# A nanobody against a DUF3572 family protein

The target was a DUF3572 family protein from Alphaproteobacteria.

Target sequence: MPLRSKPDSPNPQVLALAALGWVLESQDRADRYLELTGMDPDTLRAGLGDPAVLVSAIEFLTNHEPDLIRAAEALAVTPEELVAAKDALTP

Starting nanobody, numbered sequentially along the chain: QVQLVETGGGLVQPGGSLKLSCAASGSISSFDIMGWYRQAPGKQRELVATMILGVAIISEDSVKGRFTISRDNAKNTVYLQMNSLKPEDTAVYYCNAIKFSGTITYYWGQGTQVTVSS

Predicted starting complex, target first:
Amino acid sequence: MPLRSKPDSPNPQVLALAALGWVLESQDRADRYLELTGMDPDTLRAGLGDPAVLVSAIEFLTNHEPDLIRAAEALAVTPEELVAAKDALTP
Amino acid sequence: QVQLVETGGGLVQPGGSLKLSCAASGSISSFDIMGWYRQAPGKQRELVATMILGVAIISEDSVKGRFTISRDNAKNTVYLQMNSLKPEDTAVYYCNAIKFSGTITYYWGQGTQVTVSS
Repeated sequence: MPLRSKPDSPNPQVLALAALGWVLESQDRADRYLELTGMDPDTLRAGLGDPAVLVSAIEFLTNHEPDLIRAAEALAVTPEELVAAKDALTP
Repeated sequence: QVQLVETGGGLVQPGGSLKLSCAASGSISSFDIMGWYRQAPGKQRELVATMILGVAIISEDSVKGRFTISRDNAKNTVYLQMNSLKPEDTAVYYCNAIKFSGTITYYWGQGTQVTVSS
């Protein structure tokens, strides 16, 4: 399934999953993410489809603007689109 | 010990197509995440496409309707179909896989060169 289900309208869950994937792409980022969230790797694995876990990945990025910008560039979206995906998945 | 092996790279003219393959050497294991990254000369490594929970995630910049990621679960192999290749696609393409089992284990291939030039 593509990151965008339409050319200019990203799917929030898919985009948030992509953001988590970017966080996990680097061991340094992944280690910081697990430390800050308190998750162990098995809990993360079980939660890959969980909106709360997906939101936490974007929150991790928003806590450090350079990471948010780099993730947005890597995913070919804007930082605002990442934040919008977080908001859409938050009750 | 598991290693990822990329195949399918090479020299191709602009407008051409290549299909990259990435398979584990040795015993087959289930990976949680598999993907493709590329690094062009003078640039940082960038995500091209990844597959998480069976969901294909493709960077809009790298694909613009040109690249498709797929996986053959029976062979534990991930593919990158690259169409309408452009000189700016020239890079070393790396396969990556991640497995969660008490820790996070990262697997990287050695890379395969893709050169798009007349």

All structures and binding outcomes here were computed, and none was checked by experiment.

1. Binding was evaluated for I98Y with Y106Q, which together hurt it badly in the prediction. In the parent, the starting nanobody, these CDR3 residues worked side by side: I98 rested against target L24, while Y106 hydrogen-bonded to that leucine's backbone and lay against target Q27. The mutant could not be placed reliably on the target, so there were no new contacts to interpret.

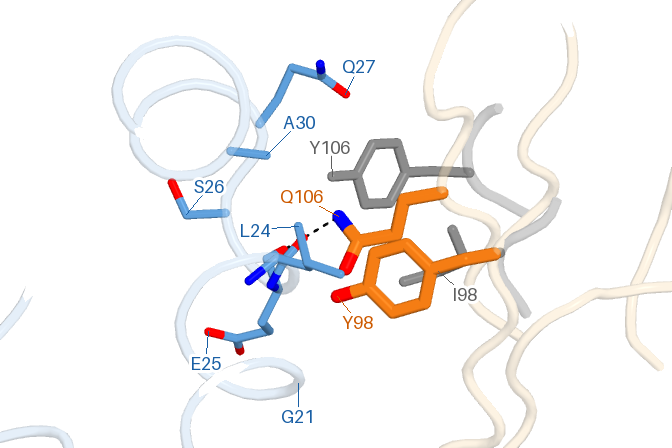
Y106Q and I98Y near target L24, E25 and Q27, with old side chains in gray, new ones in orange and target residues in blue. Each close-up shows one of several predicted models, with close polar atoms joined by dashes; the description keeps to bonds found in a majority of the models.

2. Benchmarked against the parent, the F100L/Y106R mutant ranked higher for predicted binding. In CDR3, L100 kept the phenylalanine's contacts with target L44 and R45 but traded P41 for L24. R106 retained the hydrogen bond to the target's L24 backbone, added one to the E25 backbone and lay along E25 to Q27. Binder I58 also gained main-chain bonds with target M1 and L3. The credit could not be divided, and both mutations went into the new parent.

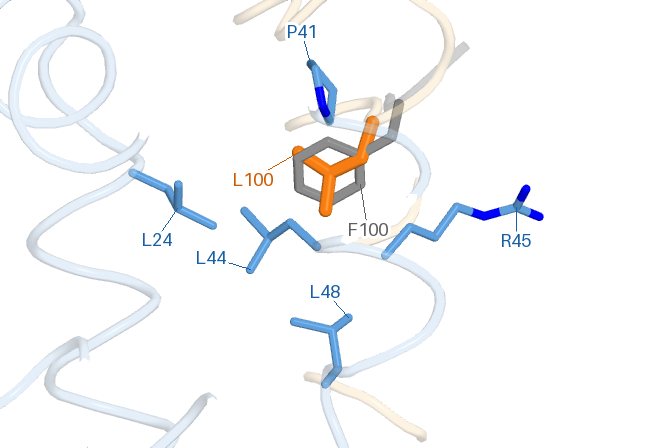
F100L among target L24, P41, L44 and R45.

3. Introduced into CDR2, A56P lowered the predicted affinity. A56 had made a main-chain hydrogen bond with target M1, whereas proline, which has no amide hydrogen to donate, made no lasting contact. Binder I58 also lost its bonds to target M1 and L3, so the cost in this parent may have come from wider loosening of the target's N-terminus.

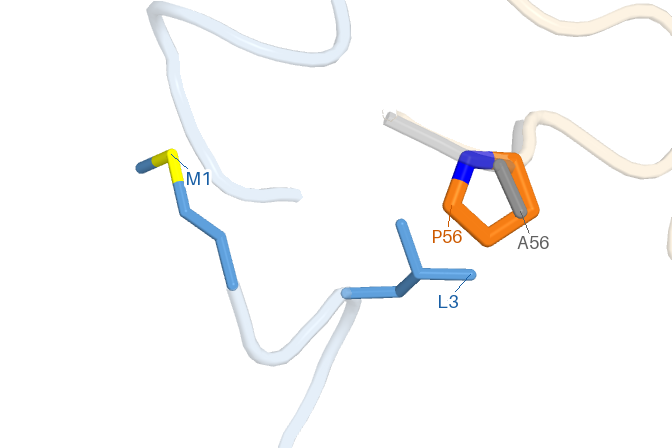
A56P beside target M1 and L3.

4. I98F was evaluated on its own and severely hurt predicted binding. The ring still met target L24, as the isoleucine had, and binder Y37 gained a hydrogen bond to target E25, but binder L100 came away from target L44. An aromatic ring may be too bulky here, which would also fit the result with tyrosine.

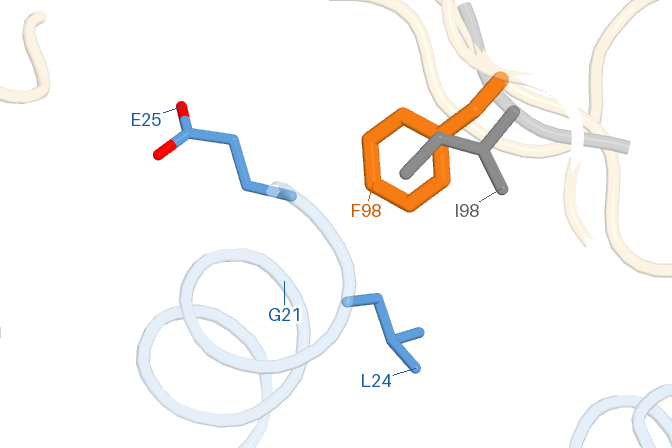
I98F near target G21, L24 and E25.

5. Compared with the parent, D32N/I104Y ranked far lower for predicted binding. In CDR1, D32 had formed a salt bridge with target R45, and the neutral asparagine held no contact. In CDR3, I104 had lain against target L34 and P41, while Y104 met A30 and hydrogen-bonded to the L24 backbone. The whole nanobody shifted, and CDR2 lost its bonds to target M1. This pair alone could not show which mutation was responsible.

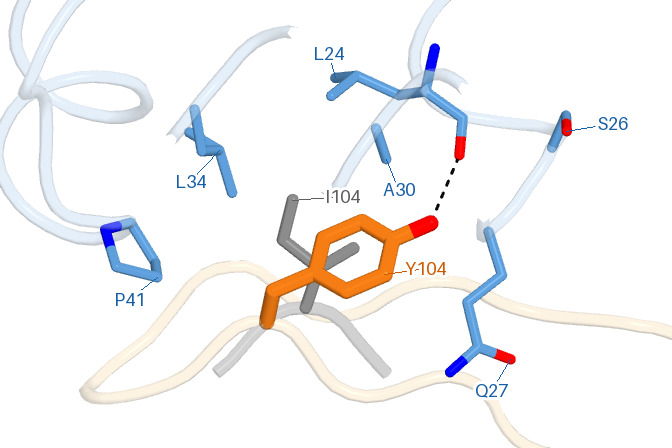
I104Y near target L24, A30, L34 and P41.

6. Introducing I57M with L100W left the predicted affinity badly compromised. I57 in CDR2 had nestled among target L3, V14, L17 and A18, and L100 against target L24, L44 and R45. No trustworthy complex emerged for the mutant. A more flexible chain at one hydrophobic patch or a much larger one at the other could have been the cause.

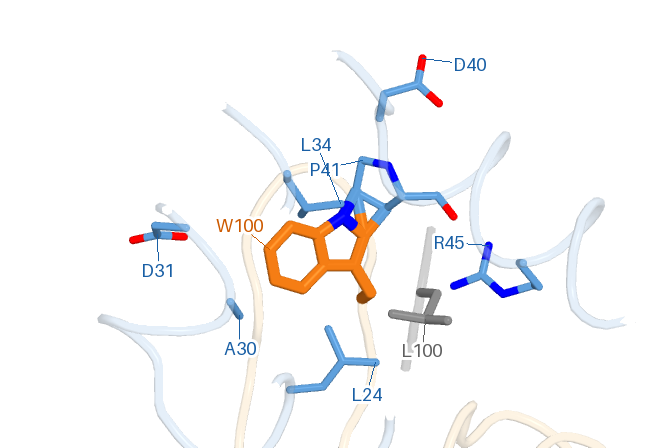
L100W near target L24, L34, P41 and R45.

7. Binding was modelled for I33V with G102L, which weakened it greatly. I33 in CDR1 had only grazed target L24, and the shorter valine lost that touch. G102 in CDR3 had hydrogen-bonded through its backbone to target D42, whereas leucine merely brushed P41 and D42. These changes seem small for so large a drop, and an effect of V33 on the nanobody's own packing could not be excluded.

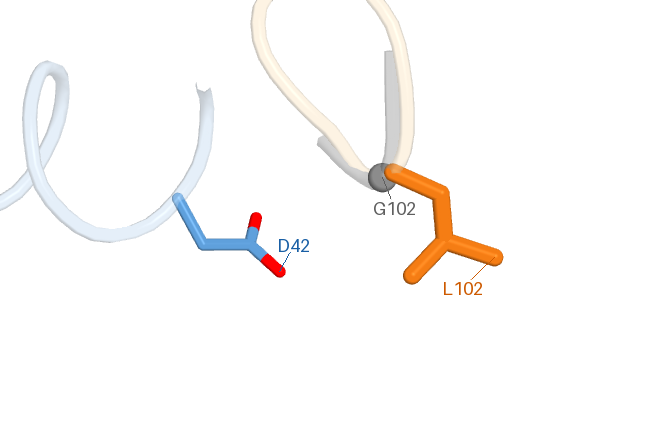
G102L beside target D42.

8. Set against the parent, S101T ranked lower for predicted binding. This CDR3 serine had lightly touched target P41 and D42, and threonine was just as peripheral, near D42 and R45. The losses were remote: binder A56 and I58 let go of target M1, and I57 of target L3. The local contacts did not explain this.

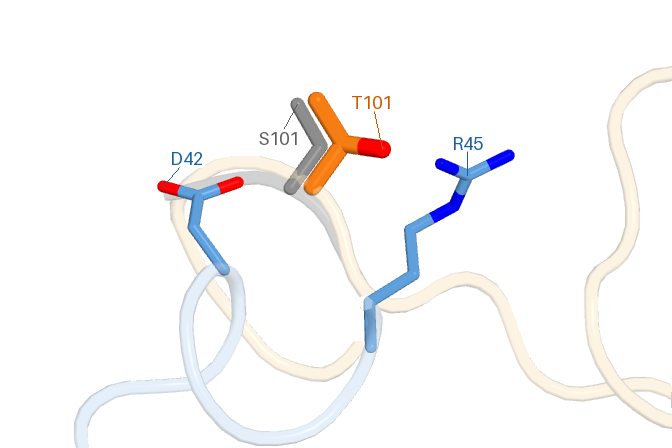
S101T beside target D42 and R45.

9. With D32H and I98V in the binder, the predicted affinity fell. Histidine stayed against target R45 without the salt bridge, and valine hardly reached target L24. Binder L100 lost target L44, and R106 its bond to the target's E25 backbone. New framework contacts, from L47 to target A74 and L75 and from W108 to target E25, did not compensate. The lost charge, the shorter side chain or both may have mattered.

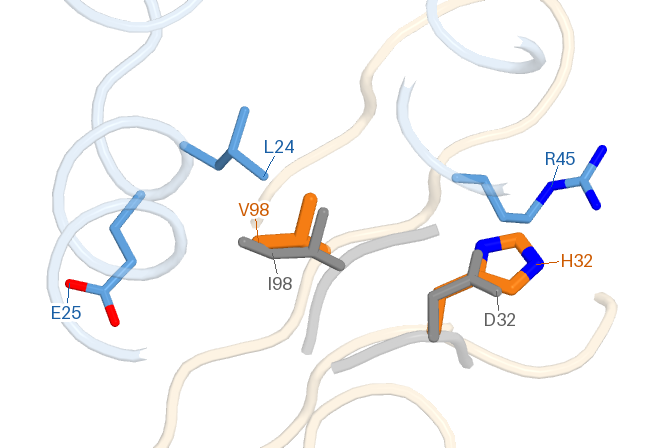
I98V and D32H with target L24, E25 and R45.

10. Evaluated together, I52Y and S59R hurt predicted binding. In CDR2, Y52 kept the isoleucine's contact with target L17 and added hydrogen bonds to the L17 and G21 backbone. R59 settled against target L75 and A76, which serine had only skimmed. The framework gained bonds too, though binder I58 lost its bond to target M1. Helical backbone groups are mostly hydrogen-bonded already, so the tyrosine's new bonds may have been worth little.

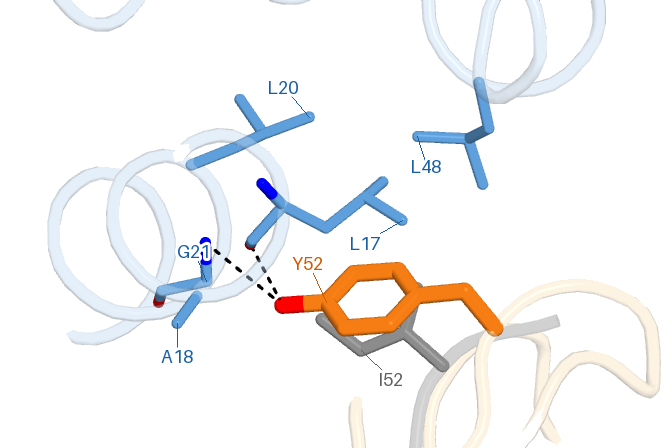
I52Y near target L17, A18 and G21.

11. Measured against the parent's prediction, S101N ranked lower for binding. Asparagine skirted target P41 and D42 much as serine had, while binder L100 lost target L24 and I58 its bond to target M1. As with threonine, a larger residue gained nothing locally, hinting that serine mattered more for the loop's shape than for contact.

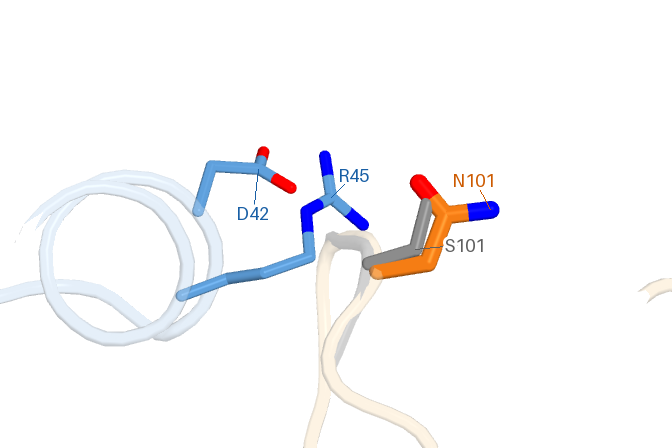
S101N beside target D42 and R45.

12. Introduced together, I57F and L100E sharply reduced the predicted affinity. The mutant had no dependable binding orientation. Phenylalanine may have crowded the isoleucine's site among target L3, V14, L17 and A18. Glutamate, although it could in principle pair with target R45, would have brought a charge up against target L24 and L44. Neither effect was isolated.

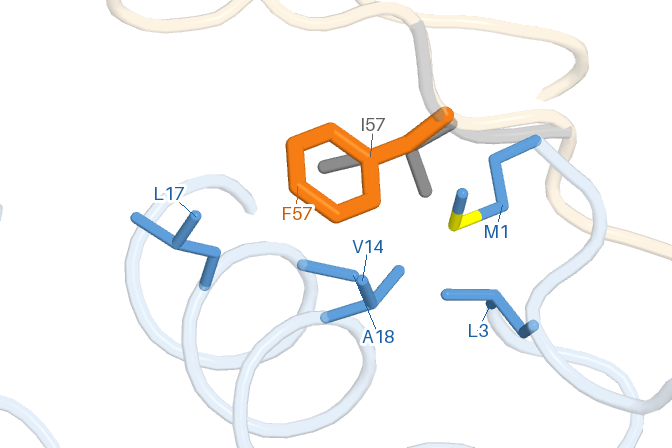
I57F, laid onto the parent's pose, near target L3, V14, L17 and A18.

13. Binding was computed for S101V with G102K, which hurt it. Valine had only glancing contact with target D42 and R45. Lysine preserved the glycine's backbone hydrogen bond to target D42 but formed no salt bridge with it, and binder I58 again lost its bond to target M1. The drop resembled those seen with position 101 alone, so lysine need not have been the cause.

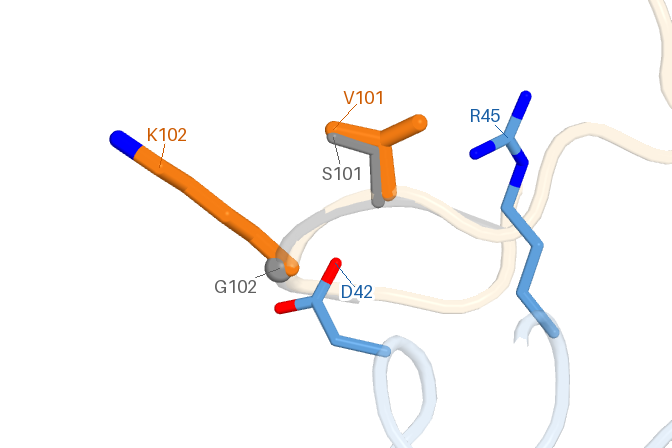
G102K and S101V beside target D42 and R45.

14. Benchmarked against the parent, L53G/R106N ranked higher for predicted binding. Glycine gave up most of the CDR2 leucine's contact with target L48. N106 kept the hydrogen bonds to the target's L24 and E25 backbone and bonded through its own backbone to Q27. Although binder L100 lost target L24, the framework engaged: E46 met target A74, and L47 made a main-chain bond with A74 and lay against L75. Smaller side chains may have let the nanobody seat differently. Both mutations were carried forward.

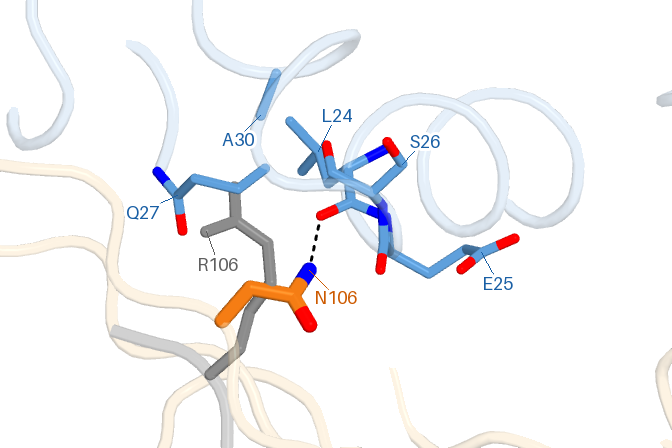
R106N alongside target L24, E25, S26 and Q27.

15. With G54D and N106Y introduced, the predicted affinity was about conserved. Position 54 in CDR2 stayed clear of the target with either residue. Y106 bonded to the target's L24 backbone and lay against E25 and Q27, but lacked the asparagine's other hydrogen bonds. The framework contacts with target A74 and L75 disappeared, while binder Y37 gained a bond to target E25. Gains and losses may have offset each other, and the parent was kept.

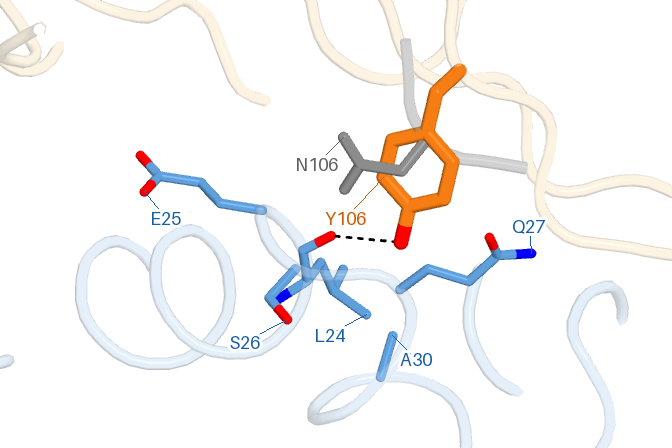
N106Y alongside target L24, E25 and Q27.

16. A56P was evaluated again in the current parent, where it neither helped nor hurt predicted binding appreciably. Proline once more lost the main-chain bond to target M1, and binder V55 also left M1, while I52 picked up target L48. This time no bonds from binder I58 were lost, which may explain the milder result. The mutation was not retained.

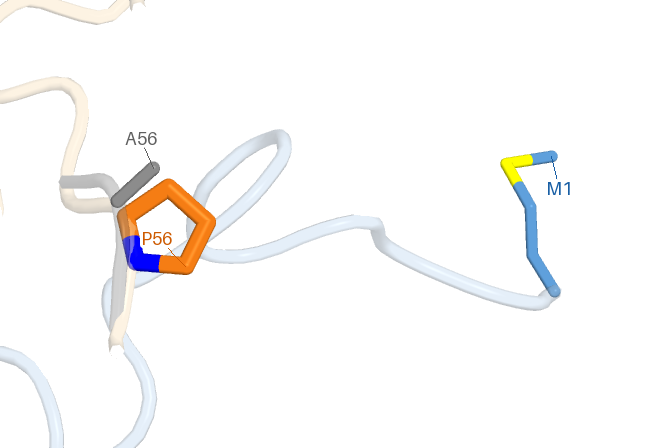
A56P beside target M1.

17. Ranked against the parent, G102F came out about equal for predicted binding. The glycine's backbone hydrogen bond to target D42 gave way to slight contact with P41 and D42. Evidently neither that bond nor a small residue was essential here, which cast some suspicion on I33V in mutant 7. The parent kept its glycine.

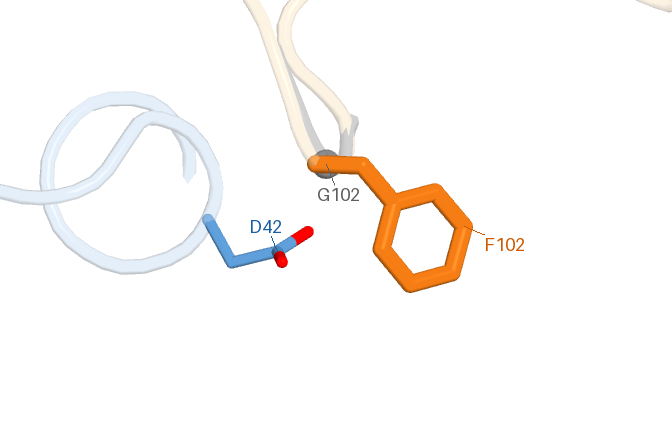
G102F beside target D42.

18. Introduced alone, I104Y improved the predicted affinity. Tyrosine kept the isoleucine's contacts with target A30, L34 and P41, extended to L24 and Q27, and hydrogen-bonded to the L24 backbone. Backbone bonds from binder 104 and N106 to target Q27 were lost, as was the bond from N106 to target L24, and binder L100 exchanged a bond to target R45 for one with D42. The ring probably filled this largely hydrophobic site better while supplying a polar tip, so the drop in mutant 5 likely reflected D32N or the different parent. This mutant became the parent.

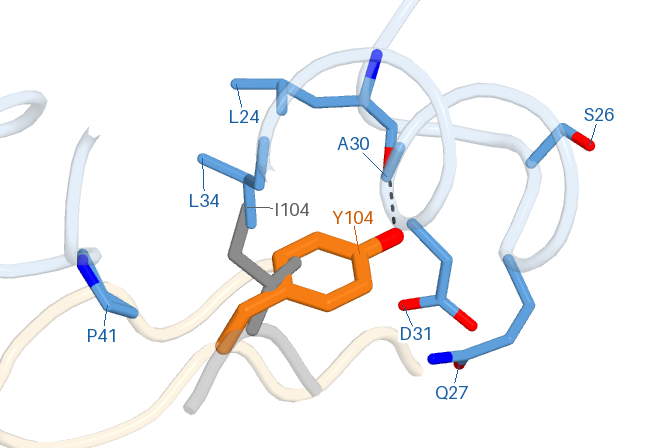
I104Y among target L24, Q27, A30, L34 and P41.

19. Binding was evaluated for I52Q with S101P, which greatly hurt it in the prediction. Q52 stayed against target L17 and added a bond to its backbone, and P101 pressed on target R45, which serine had hardly touched. Binder D32 regained a salt bridge with that arginine, but L100 lost target P41 and its main-chain bond with D42. Proline may have distorted CDR3, or glutamine may have suited the hydrophobic contact poorly.

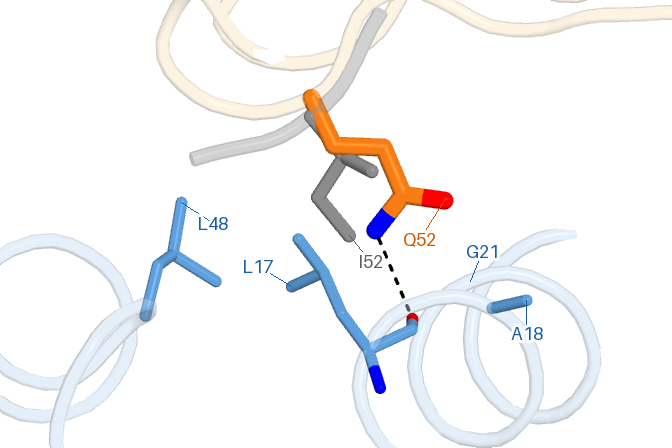
I52Q near target L17, A18 and G21.

The best design overall was mutant 18, carrying L53G, F100L, I104Y and Y106N relative to the start. It ranked far above the starting nanobody for predicted binding, with a confidently modelled interface.

Final sequence: QVQLVETGGGLVQPGGSLKLSCAASGSISSFDIMGWYRQAPGKQRELVATMIGGVAIISEDSVKGRFTISRDNAKNTVYLQMNSLKPEDTAVYYCNAIKLSGTYTNYWGQGTQVTVSS

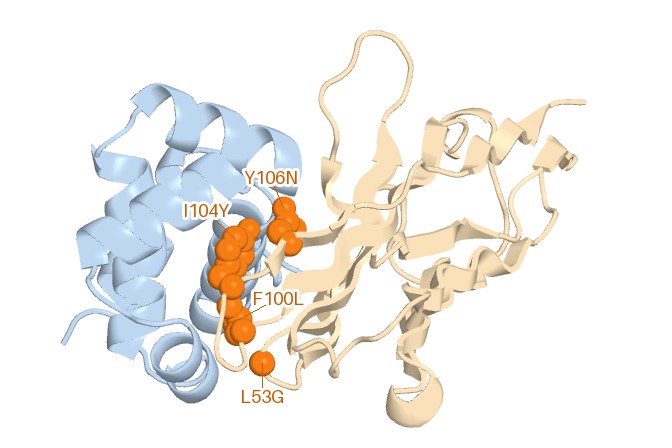
The whole final complex, with the target in pale blue, the binder in pale orange and side chains that differ from the start as orange spheres.

For this target, the predictions favored a hydrophobic CDR3 with carefully sized side chains: isoleucine at 98 against target L24, leucine at 100 against target P41, L44 and R45, and tyrosine at 104 reaching from target L34 and P41 to the L24 backbone. Position 106 suited a hydrogen-bond donor to the target backbone around L24 and E25, with asparagine, arginine and tyrosine all workable. In CDR2, the favored designs kept aliphatic I52, V55 and I57 around target L17, with main-chain bonds to the target's N-terminus. The framework contributed too, with binder Y37, R45 and W108 around target E25, and E46 and L47 against target A74 and L75.

The predictions argued against an aromatic residue at binder position 98 and against replacing S101. Changes to D32, I33, I52 and I57, and tryptophan or glutamate at 100, also fared poorly, though only ever in pairs. Positions 54 and 102 looked more tolerant, and the cost of proline at 56 depended on the parent. Extra hydrogen bonds or a salt bridge did not by themselves improve predicted binding, and the favored designs preserved the hydrophobic fit of both CDR2 and CDR3.